# Shaping an antibody against CcmA

The target is the cell shape determination protein CcmA from Sphingomonas, or possibly one domain of it. The site consists mostly of glycine-rich loops, where exposed backbone lies between hydrophobic isoleucines.

Target sequence: MENIAGIINESVVVDHDTDLGGIVNGNVTVNPGCLLRLGGIVGGDVILQPGARLHMTGILNGRVVHV

The binder is an antibody Fv, numbered sequentially along each chain. Its residues are marked heavy or light; unmarked residues belong to the target.

Starting sequences: VH: QVQLVQSGAEVKKPGSSVKVSCKASGGTLSVYINGWVRQAPGQGLEWVGSVIPLVDMRNYARKFQGRVTITADKSSNIAYMELTSLRFEDTAVYYCARQEFDYDDWDYIFPGYAFDVWGQGTTVTVSS VL: QSALTQPPSASGSPGQSVTISCTGTYNDVEYEDYVSWYQQHAGKVPKLMIFEVNKRPSGVPDRFSGSKSGNTASLTVSGLQAEDEADYYCSSYVPRNNTVVFGGGTKLTVL

Folding the sequences together gives this model.
């Protein structure tokens, strides 16, 4: 499980199971089969590729988009 | 240590509007959630809405959508809540509240709308 | 809307433990509602006592603890003291729709 902390002012691609506690002022794309645990803030959309999973306790300004 | 100071009490007629201000002082953090919570006489706490300026996000409780606007002026450190089409049941104390994010690597704050700083409240009375 | 149910009152004697429930929180494989607890003395502003279900802000005594099981969160006040007499509110952030809800409040009386 990787951790993302701090403030990221660009979109992010999640390539491994990831714990997001920080802030992404952009979109977060979750690659196939990866788990995103969103505990922080995402200003854009969360984009779930096939087999990607989301566990959300945090704040999402945009939408969860399934591709 | 952030302090929140709100504008003074208001007496309004039904059908009018009120705009309450909340000035933050003492803090240097640029990332925060600013919320508005009201409490009618003898009643409990009720969330009205919130703004997160960094990500340009505003959310309102369903019962207030269409009547409330929450804004934040980052340059002056002032947040506002405007409530329109006032009704008698809007009589309440309106609190501004804030959750700030700590940049310490060990103490990043998980969002969950955990308001740890509160203003003194602004009484809004809707009376004919 | 108030989707969180609290008992309207609770009581205990000094030194005892009291637990206040908050029912209606949500949990599934995609979404989990985190819970906060606020203390409000008469005529005062609310004070955050618990966030993220079971975490305490700096300065809150460890005799205040939180937990969650299924759809119910709980605040436990151990070693009850006279100054603990207050109203207690749970709140939940609901990630599915970006809203916050408060419980109806519990008046805690110290006997």
């Amino acid at each position: 499980m990787e951790n993302i902390a701090g403030i990221i002012n660009e979109s992010v691609v999640v390539d491994h199971d990831t714990d997001l506690g920080g802030i992404v002022n952009g979109n977060v794309t979750v690659n196939p089969g990866c788990l995103l645990r969103l505990g922080g803030i995402v200003g854009g959309d969360v984009i779930l590729q096939p087999g990607a999973r989301l566990h959300m306790t945090g704040i999402l300004n945009g939408r969860v988009v399934h591709v | 240590q952030v302090q929140l100071v709100q504008s003074g009490a208001e007496v309004k007629k039904p059908g009018s509007s009120v705009k309450v201000s909340c000035k933050a002082s003492g803090g240097t953090l640029s990332v925060y959630i600013n919320g508005w919570v009201r409490q009618a006489p003898g009643q409990g706490l009720e969330w009205v809405g919130s703004v997160i300026p960094l990500v340009d996000m505003r959310n309102y409780a369903r019962k207030f959508q269409g009547r409330v606007t929450i804004t934040a002026d980052k340059s002056s450190n002032i947040a506002y809540m405007e409530l329109t089409s006032l009704r008698f049941e809007d009589t309440a104390v309106y609190y501004c509240a804030r959750q700030e994010f700590d940049y310490d690597d060990w103490d990043y704050i998980f969002p969950g709308y955990a308001f740890d700083v509160w203003g003194q409240g602004t009484t809004v009375t809707v009376s004919s | 809307q108030s989707a969180l149910t609290q008992p309207p009152s609770a009581s205990g004697s000094p030194g005892q433990s009291v637990t206040i429930s908050c029912t209606g929180t949500y949990n599934d494989v995609e979404y989990e509602d985190y819970v906060s607890w606020y203390q409000q003395h008469a005529g005062k502003v609310p004070k955050l006592m618990i966030f993220e279900v079971n975490k305490r802000p700096s300065g809150v005594p460890d005799r205040f603890s939180g937990s969650k099981s299924g759809n119910t969160a709980s605040l436990t006040v151990s070693g009850l003291q006279a100054e603990d007499e207050a109203d207690y509110y749970c709140s939940s952030y609901v990630p599915r729709n970006n809203t916050v809800v408060f419980g109806g409040g519990t008046k805690l009386t110290v006997l």

Nothing here is measured: structures and binding effects alike are computed predictions. Each design is compared with the parent, the best design so far.

## 1. Light N98→K

Problem: Is light N98→K enhancing, neutral or detrimental for predicted affinity?

Solution: Strongly enhancing. In CDR-L3, asparagine hydrogen-bonds to the backbone of L60, whereas lysine reaches the backbone of N61 and G62. Its longer chain and charged tip plausibly suit that loop's carbonyls. This design becomes the parent.

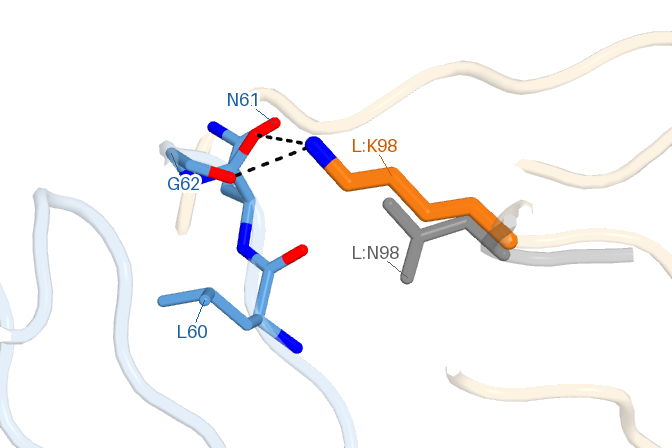
Light N98→K beside L60, N61 and G62, with the old side chain gray, the new one orange and target residues blue. These views use one predicted model apiece and draw its polar contacts as dashes; the discussion ignores those that don't recur across predictions.

## 2. Heavy W106→F, heavy Y113→F, light E30→H

Problem: For predicted binding, are these swaps an upgrade or a downgrade?

Solution: A downgrade. Both CDR-H3 phenylalanines behave like their predecessors, heavy 106 grazing A5 and heavy 113 resting on I59. In CDR-L1, histidine still bonds to the M56 backbone and adds packing against M56 and T57, but light E32 loses its T57 contact. No single swap can be blamed.

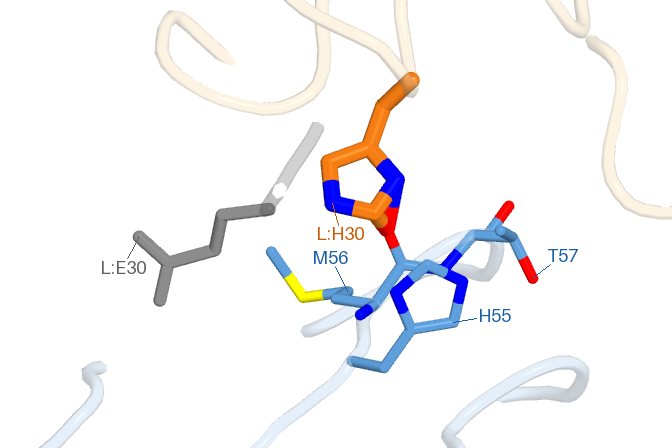
Light E30→H near H55, M56 and T57, with the old binder overlaid on the new pose.

## 3. Heavy I33→W, heavy Y103→F, heavy Y113→F

Problem: What is the predicted binding consequence of these swaps?

Solution: Decline, and a steep one. In the parent, heavy I33 in CDR-H1 brushes I59, while heavy Y103 and Y113 in CDR-H3 lie against I7 and I59 respectively. The variant cannot be placed reliably, so its contacts offer no explanation.

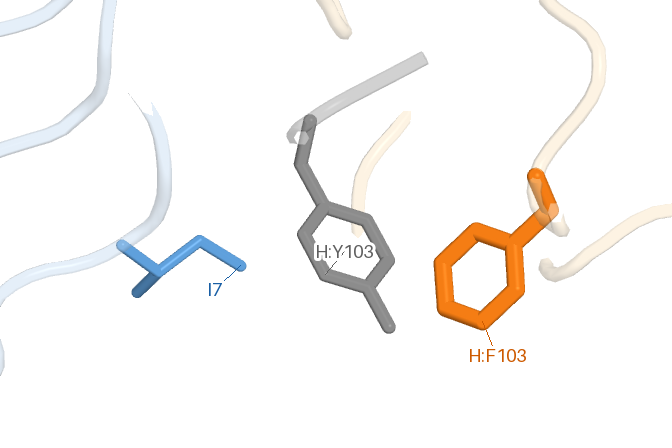
Heavy Y103→F near I7, with the variant overlaid on the parent's pose.

## 4. Heavy I52→V, heavy Y103→R, light Y31→K

Problem: Is this combination predicted to be affinity-enhancing, affinity-reducing or affinity-neutral?

Solution: Sharply affinity-reducing. Shortening heavy I52 in CDR-H2 trades packing on I59 for a glancing touch of I41. The arginine and lysine do not hold I7 and M56 as the tyrosines do. The pose moves, and light E30 loses its backbone bond to M56, though new contacts form with G58 and I59. Charged groups may be poor partners for these hydrophobic spots.

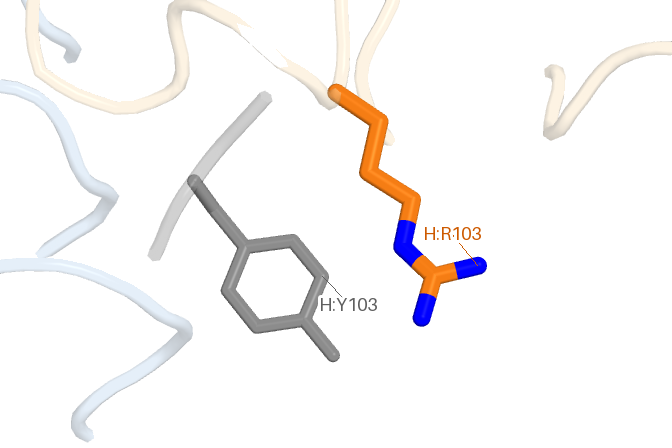
Heavy Y103→R, with the old binder overlaid on the new pose.

## 5. Heavy I52→F, heavy F110→Y, heavy P111→V

Problem: Would leaving this trio off the panel mean missing a better predicted binder?

Solution: No; predicted binding falls heavily. In the parent, heavy I52 meets I59 and heavy F110 meets G39, while heavy P111 has no lasting contact. No trustworthy pose emerges for the variant, so the cause stays open.

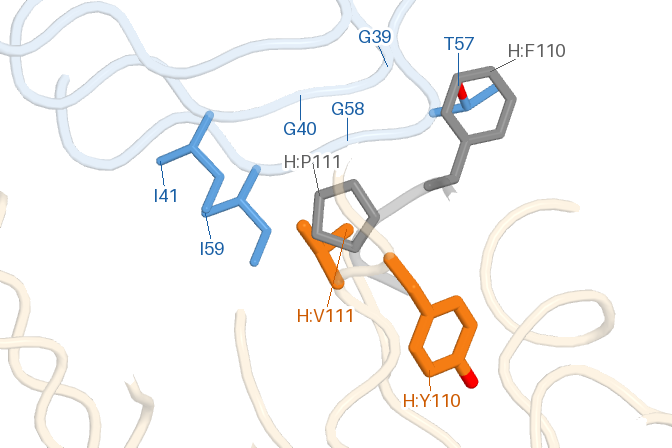
Heavy F110→Y and P111→V with G39, G40, I41, T57, G58 and I59.

## 6. Heavy P111→A

Problem: How would you classify heavy P111→A for predicted affinity?

Solution: Highly detrimental. Neither residue holds the target steadily here, yet neighbouring heavy F110 comes off G39. Proline restricts the backbone, so it may brace CDR-H3 in a useful shape.

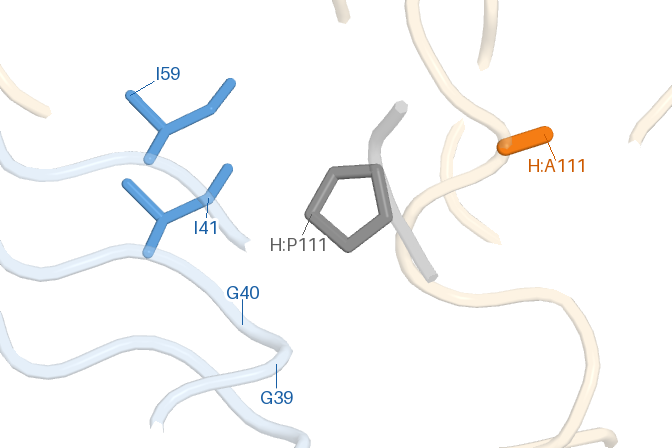
Heavy P111→A with G39, G40, I41 and I59.

## 7. Heavy D56→Q

Problem: Does heavy D56→Q upgrade or downgrade modelled binding?

Solution: It is a large downgrade. Either CDR-H2 residue only skims N61. Elsewhere, heavy I109 gains a backbone bond with G21 and packing on G22 and I23, while heavy F110 leaves G39. These contacts do not readily explain so large a loss.

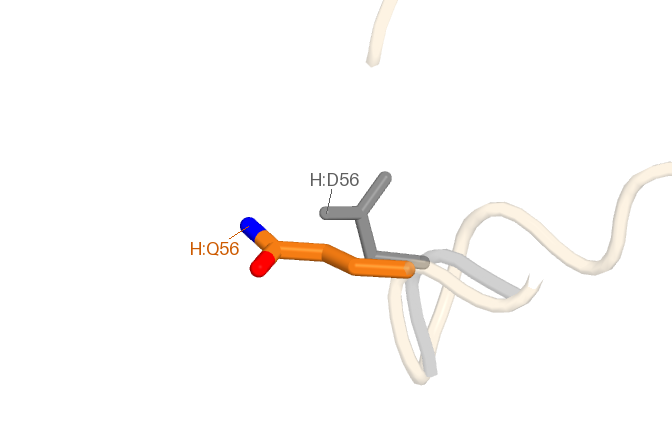
Heavy D56→Q in close-up.

## 8. Heavy Y103→H, heavy F110→L, light E32→N

Problem: What word describes the expected binding effect of these swaps?

Solution: Decline, by a wide margin. Histidine gives up I7, and leucine gives up G39. Asparagine loses light E32's hydrogen bonds to H55 and the M56 backbone, along with its packing on H55 and T57. The binder shifts, and light E30 and Y31 also release M56. Disruption of CDR-L1 probably contributes, although the swaps are not separated.

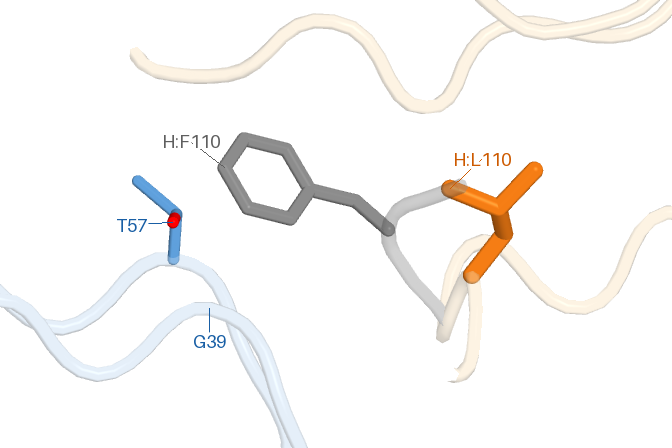
Heavy F110→L with G39 and T57.

## 9. Heavy Y103→P

Problem: Is heavy Y103→P computed to enhance affinity, reduce it or leave it unchanged?

Solution: To enhance it. Tyrosine leans on I7; proline nestles against G6, I7 and I23 and makes a backbone-to-backbone hydrogen bond with G6. Heavy D104 also bonds to the G6 backbone, and heavy W106 replaces heavy Y108 on G21. Proline may set the loop in a shape that matches this exposed main chain. This design becomes the parent.

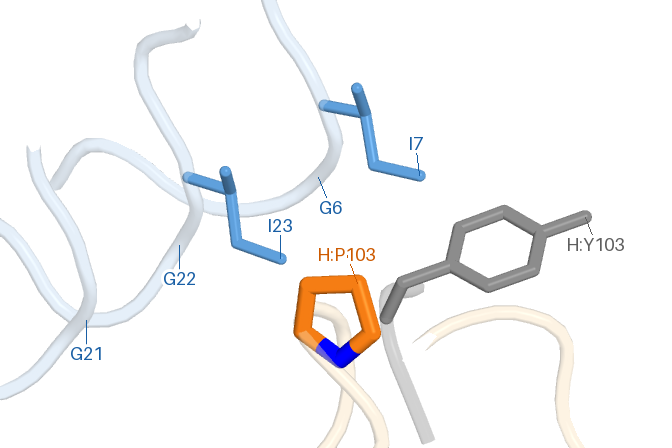
Heavy Y103→P with G6, I7, G21, G22 and I23.

## 10. Heavy Y113→F

Problem: If we skip heavy Y113→F, do we miss a better predicted binder?

Solution: No; predicted binding declines. Both rings sit on I59, but light E32 loses its hydrogen bond to H55. The tyrosine hydroxyl may therefore support the interface indirectly.

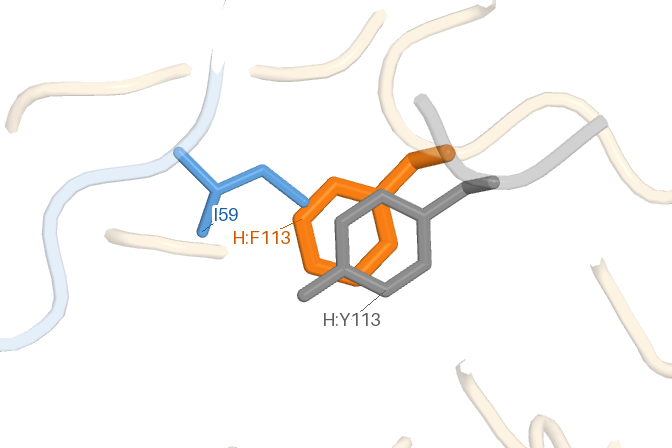
Heavy Y113→F beside I59.

## 11. Light Y31→L, light E32→K, light Y93→M

Problem: Are these swaps enhancing, neutral or detrimental for modelled affinity?

Solution: Severely detrimental. Methionine in CDR-L3 settles on I59, which the tyrosine only grazes, but light positions 31 and 32 lose their hold on H55, M56 and T57. The pose changes, and heavy-chain contacts with G6, G21 and I59 are lost. Reversing the charge beside H55 is one possible cause.

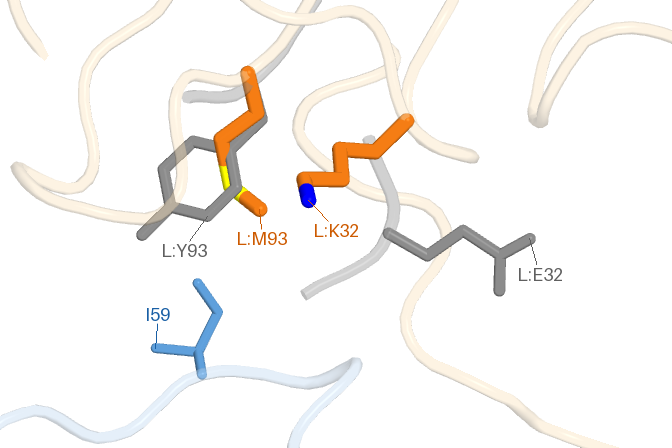
Light E32→K and Y93→M with I59, the old binder overlaid on the new pose.

## 12. Light K98→R

Problem: Is light K98→R a predicted upgrade or downgrade for binding?

Solution: A major downgrade. Arginine keeps the bonds to the N61 and G62 backbone and also reaches L60, so the contacts do not explain the result. Positive charge alone seems insufficient; the broad guanidinium group may fit less well than lysine's compact tip.

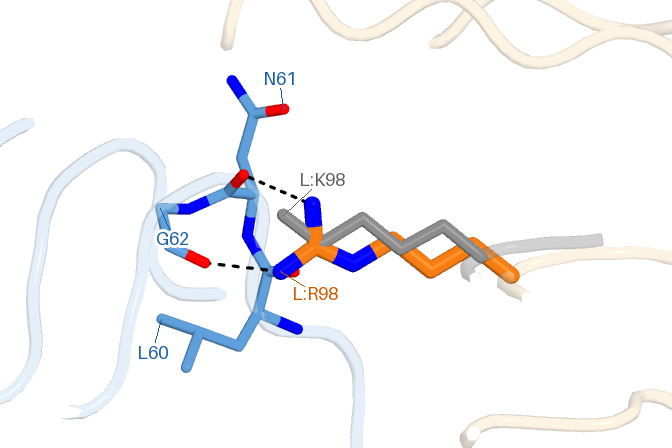
Light K98→R beside L60, N61 and G62.

## 13. Light K98→Q

Problem: What follows for predicted binding from light K98→Q?

Solution: Decline, and a large one. Glutamine bonds to the backbone of L60, N61 and G62, while heavy D104 loses G6. Since asparagine, arginine and glutamine all trail lysine, this spot appears to prefer reach and a compact positive charge together.

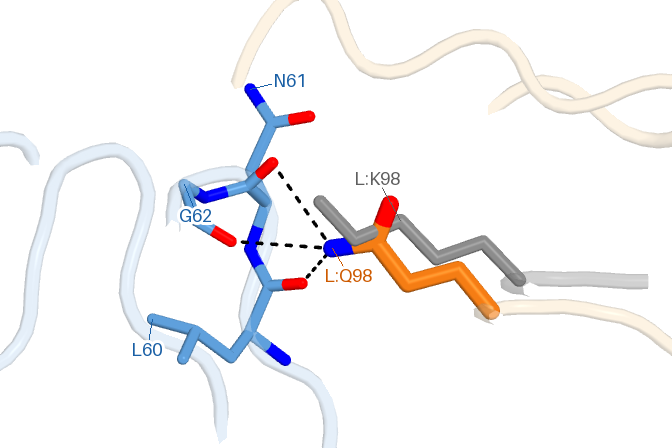
Light K98→Q beside L60, N61 and G62.

## 14. Heavy L54→I, heavy D104→N, heavy I109→V

Problem: How would you categorise this trio's effect on predicted affinity?

Solution: Affinity-enhancing. In CDR-H2, isoleucine keeps leucine's packing on I23 and its backbone hydrogen bond to N25, but drops I7. In CDR-H3, asparagine preserves the bond to the G6 backbone, and heavy 109 has no stable contact either way. The contacts do not account for the gain, and no swap earns individual credit. All three pass into the new parent.

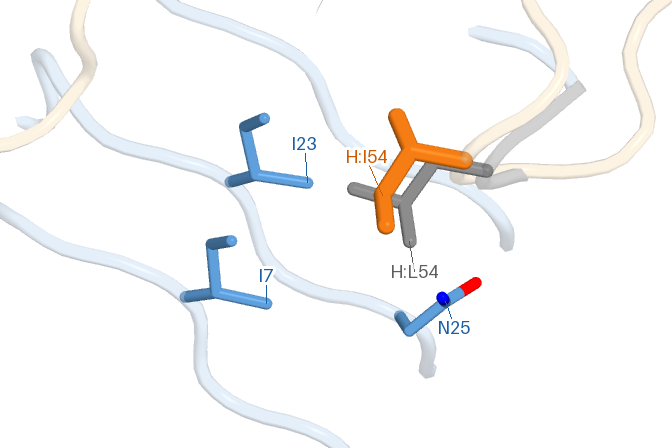
Heavy L54→I with I7, I23 and N25.

## 15. Heavy P103→E, heavy P111→K, light K98→Q

Problem: Would omitting this combination cost us a better predicted binder?

Solution: No; modelled binding weakens. Glutamate loses heavy P103's contacts with G6, I7 and I23. Lysine loses the packing on G40, I41 and I59 that heavy P111 makes in this parent. Light Q98 bonds to the backbone of L60 instead of G62, and the binder repositions. Flexible, charged residues probably suit these nonpolar patches less well than proline.

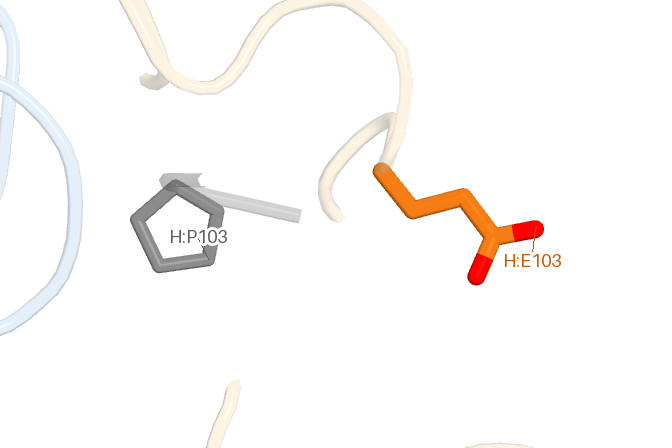
Heavy P103→E, with the old binder overlaid on the new pose.

## 16. Heavy F101→M

Problem: Is heavy F101→M enhancing, neutral or detrimental for computed affinity?

Solution: Detrimental. Phenylalanine in CDR-H3 covers I41, whereas methionine finds no steady partner. Heavy F110 picks up I41 and I59, but heavy P103 loses G6 and I23. The rigid ring may help position the rest of the loop.

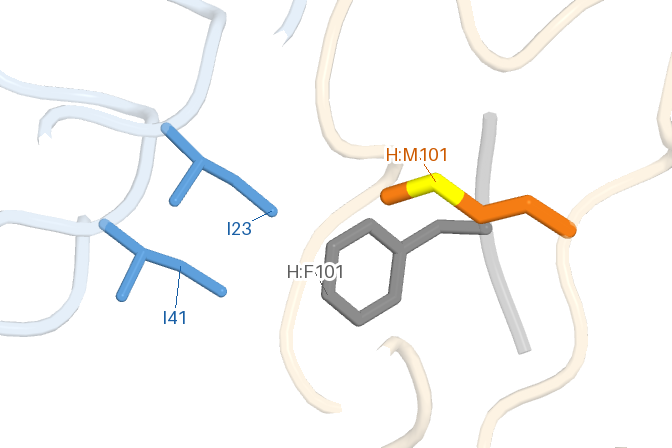
Heavy F101→M with I23 and I41.

## 17. Heavy I52→P

Problem: For expected binding, is heavy I52→P an upgrade or a downgrade?

Solution: A steep downgrade. Proline loses isoleucine's contact with I59, heavy F110 leaves G39, and heavy P111 leaves G40 and I41. Isoleucine's shape may support the CDR-H3 packing too. That fits the valine and phenylalanine designs, though both carry other swaps.

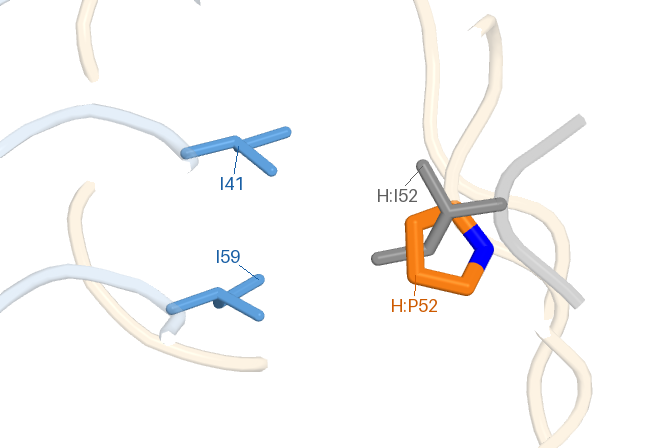
Heavy I52→P with I41 and I59.

## What the target wants

Design 14 is the best overall, with predicted binding far better than at the start. It carries light N98→K and heavy Y103→P, L54→I, D104→N and I109→V, and its interface is modelled with confidence.

Final sequences: VH: QVQLVQSGAEVKKPGSSVKVSCKASGGTLSVYINGWVRQAPGQGLEWVGSVIPIVDMRNYARKFQGRVTITADKSSNIAYMELTSLRFEDTAVYYCARQEFDPNDWDYVFPGYAFDVWGQGTTVTVSS VL: QSALTQPPSASGSPGQSVTISCTGTYNDVEYEDYVSWYQQHAGKVPKLMIFEVNKRPSGVPDRFSGSKSGNTASLTVSGLQAEDEADYYCSSYVPRNKTVVFGGGTKLTVL

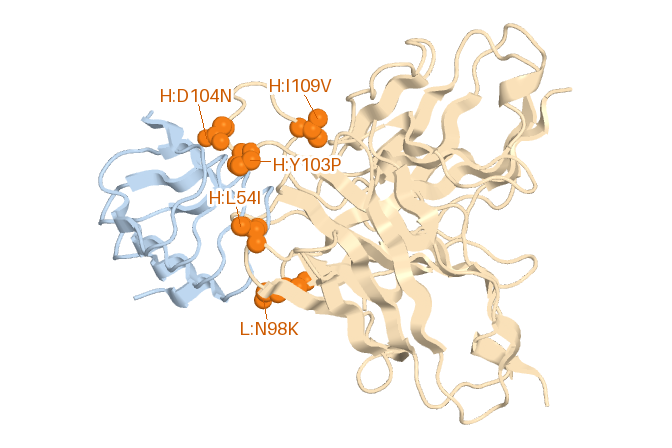
The final complex, with the target pale blue, the binder pale orange and side chains that differ from the start as orange spheres.

The predictions favor well-fitted nonpolar cover for the target's isoleucines: heavy I52 and Y113 on I59, aromatic heavy F101 on I41, and heavy I54 on I23. They favor proline at heavy 103 and 111, where it can both pack and restrain CDR-H3.

Around that core, they favor specific hydrogen-bond partners: light K98 for the G62 backbone, heavy P103 and N104 for the G6 backbone, light E30 and E32 for the M56 backbone, and light E32 for H55.

They disfavor replacing light K98, removing the heavy Y113 hydroxyl or changing heavy D56 to glutamine. Combinations that put charges at packing positions or disturb light 30–32 also fare poorly. Extra contacts alone do not ensure better predicted binding; side-chain fit and loop shape appear to matter more.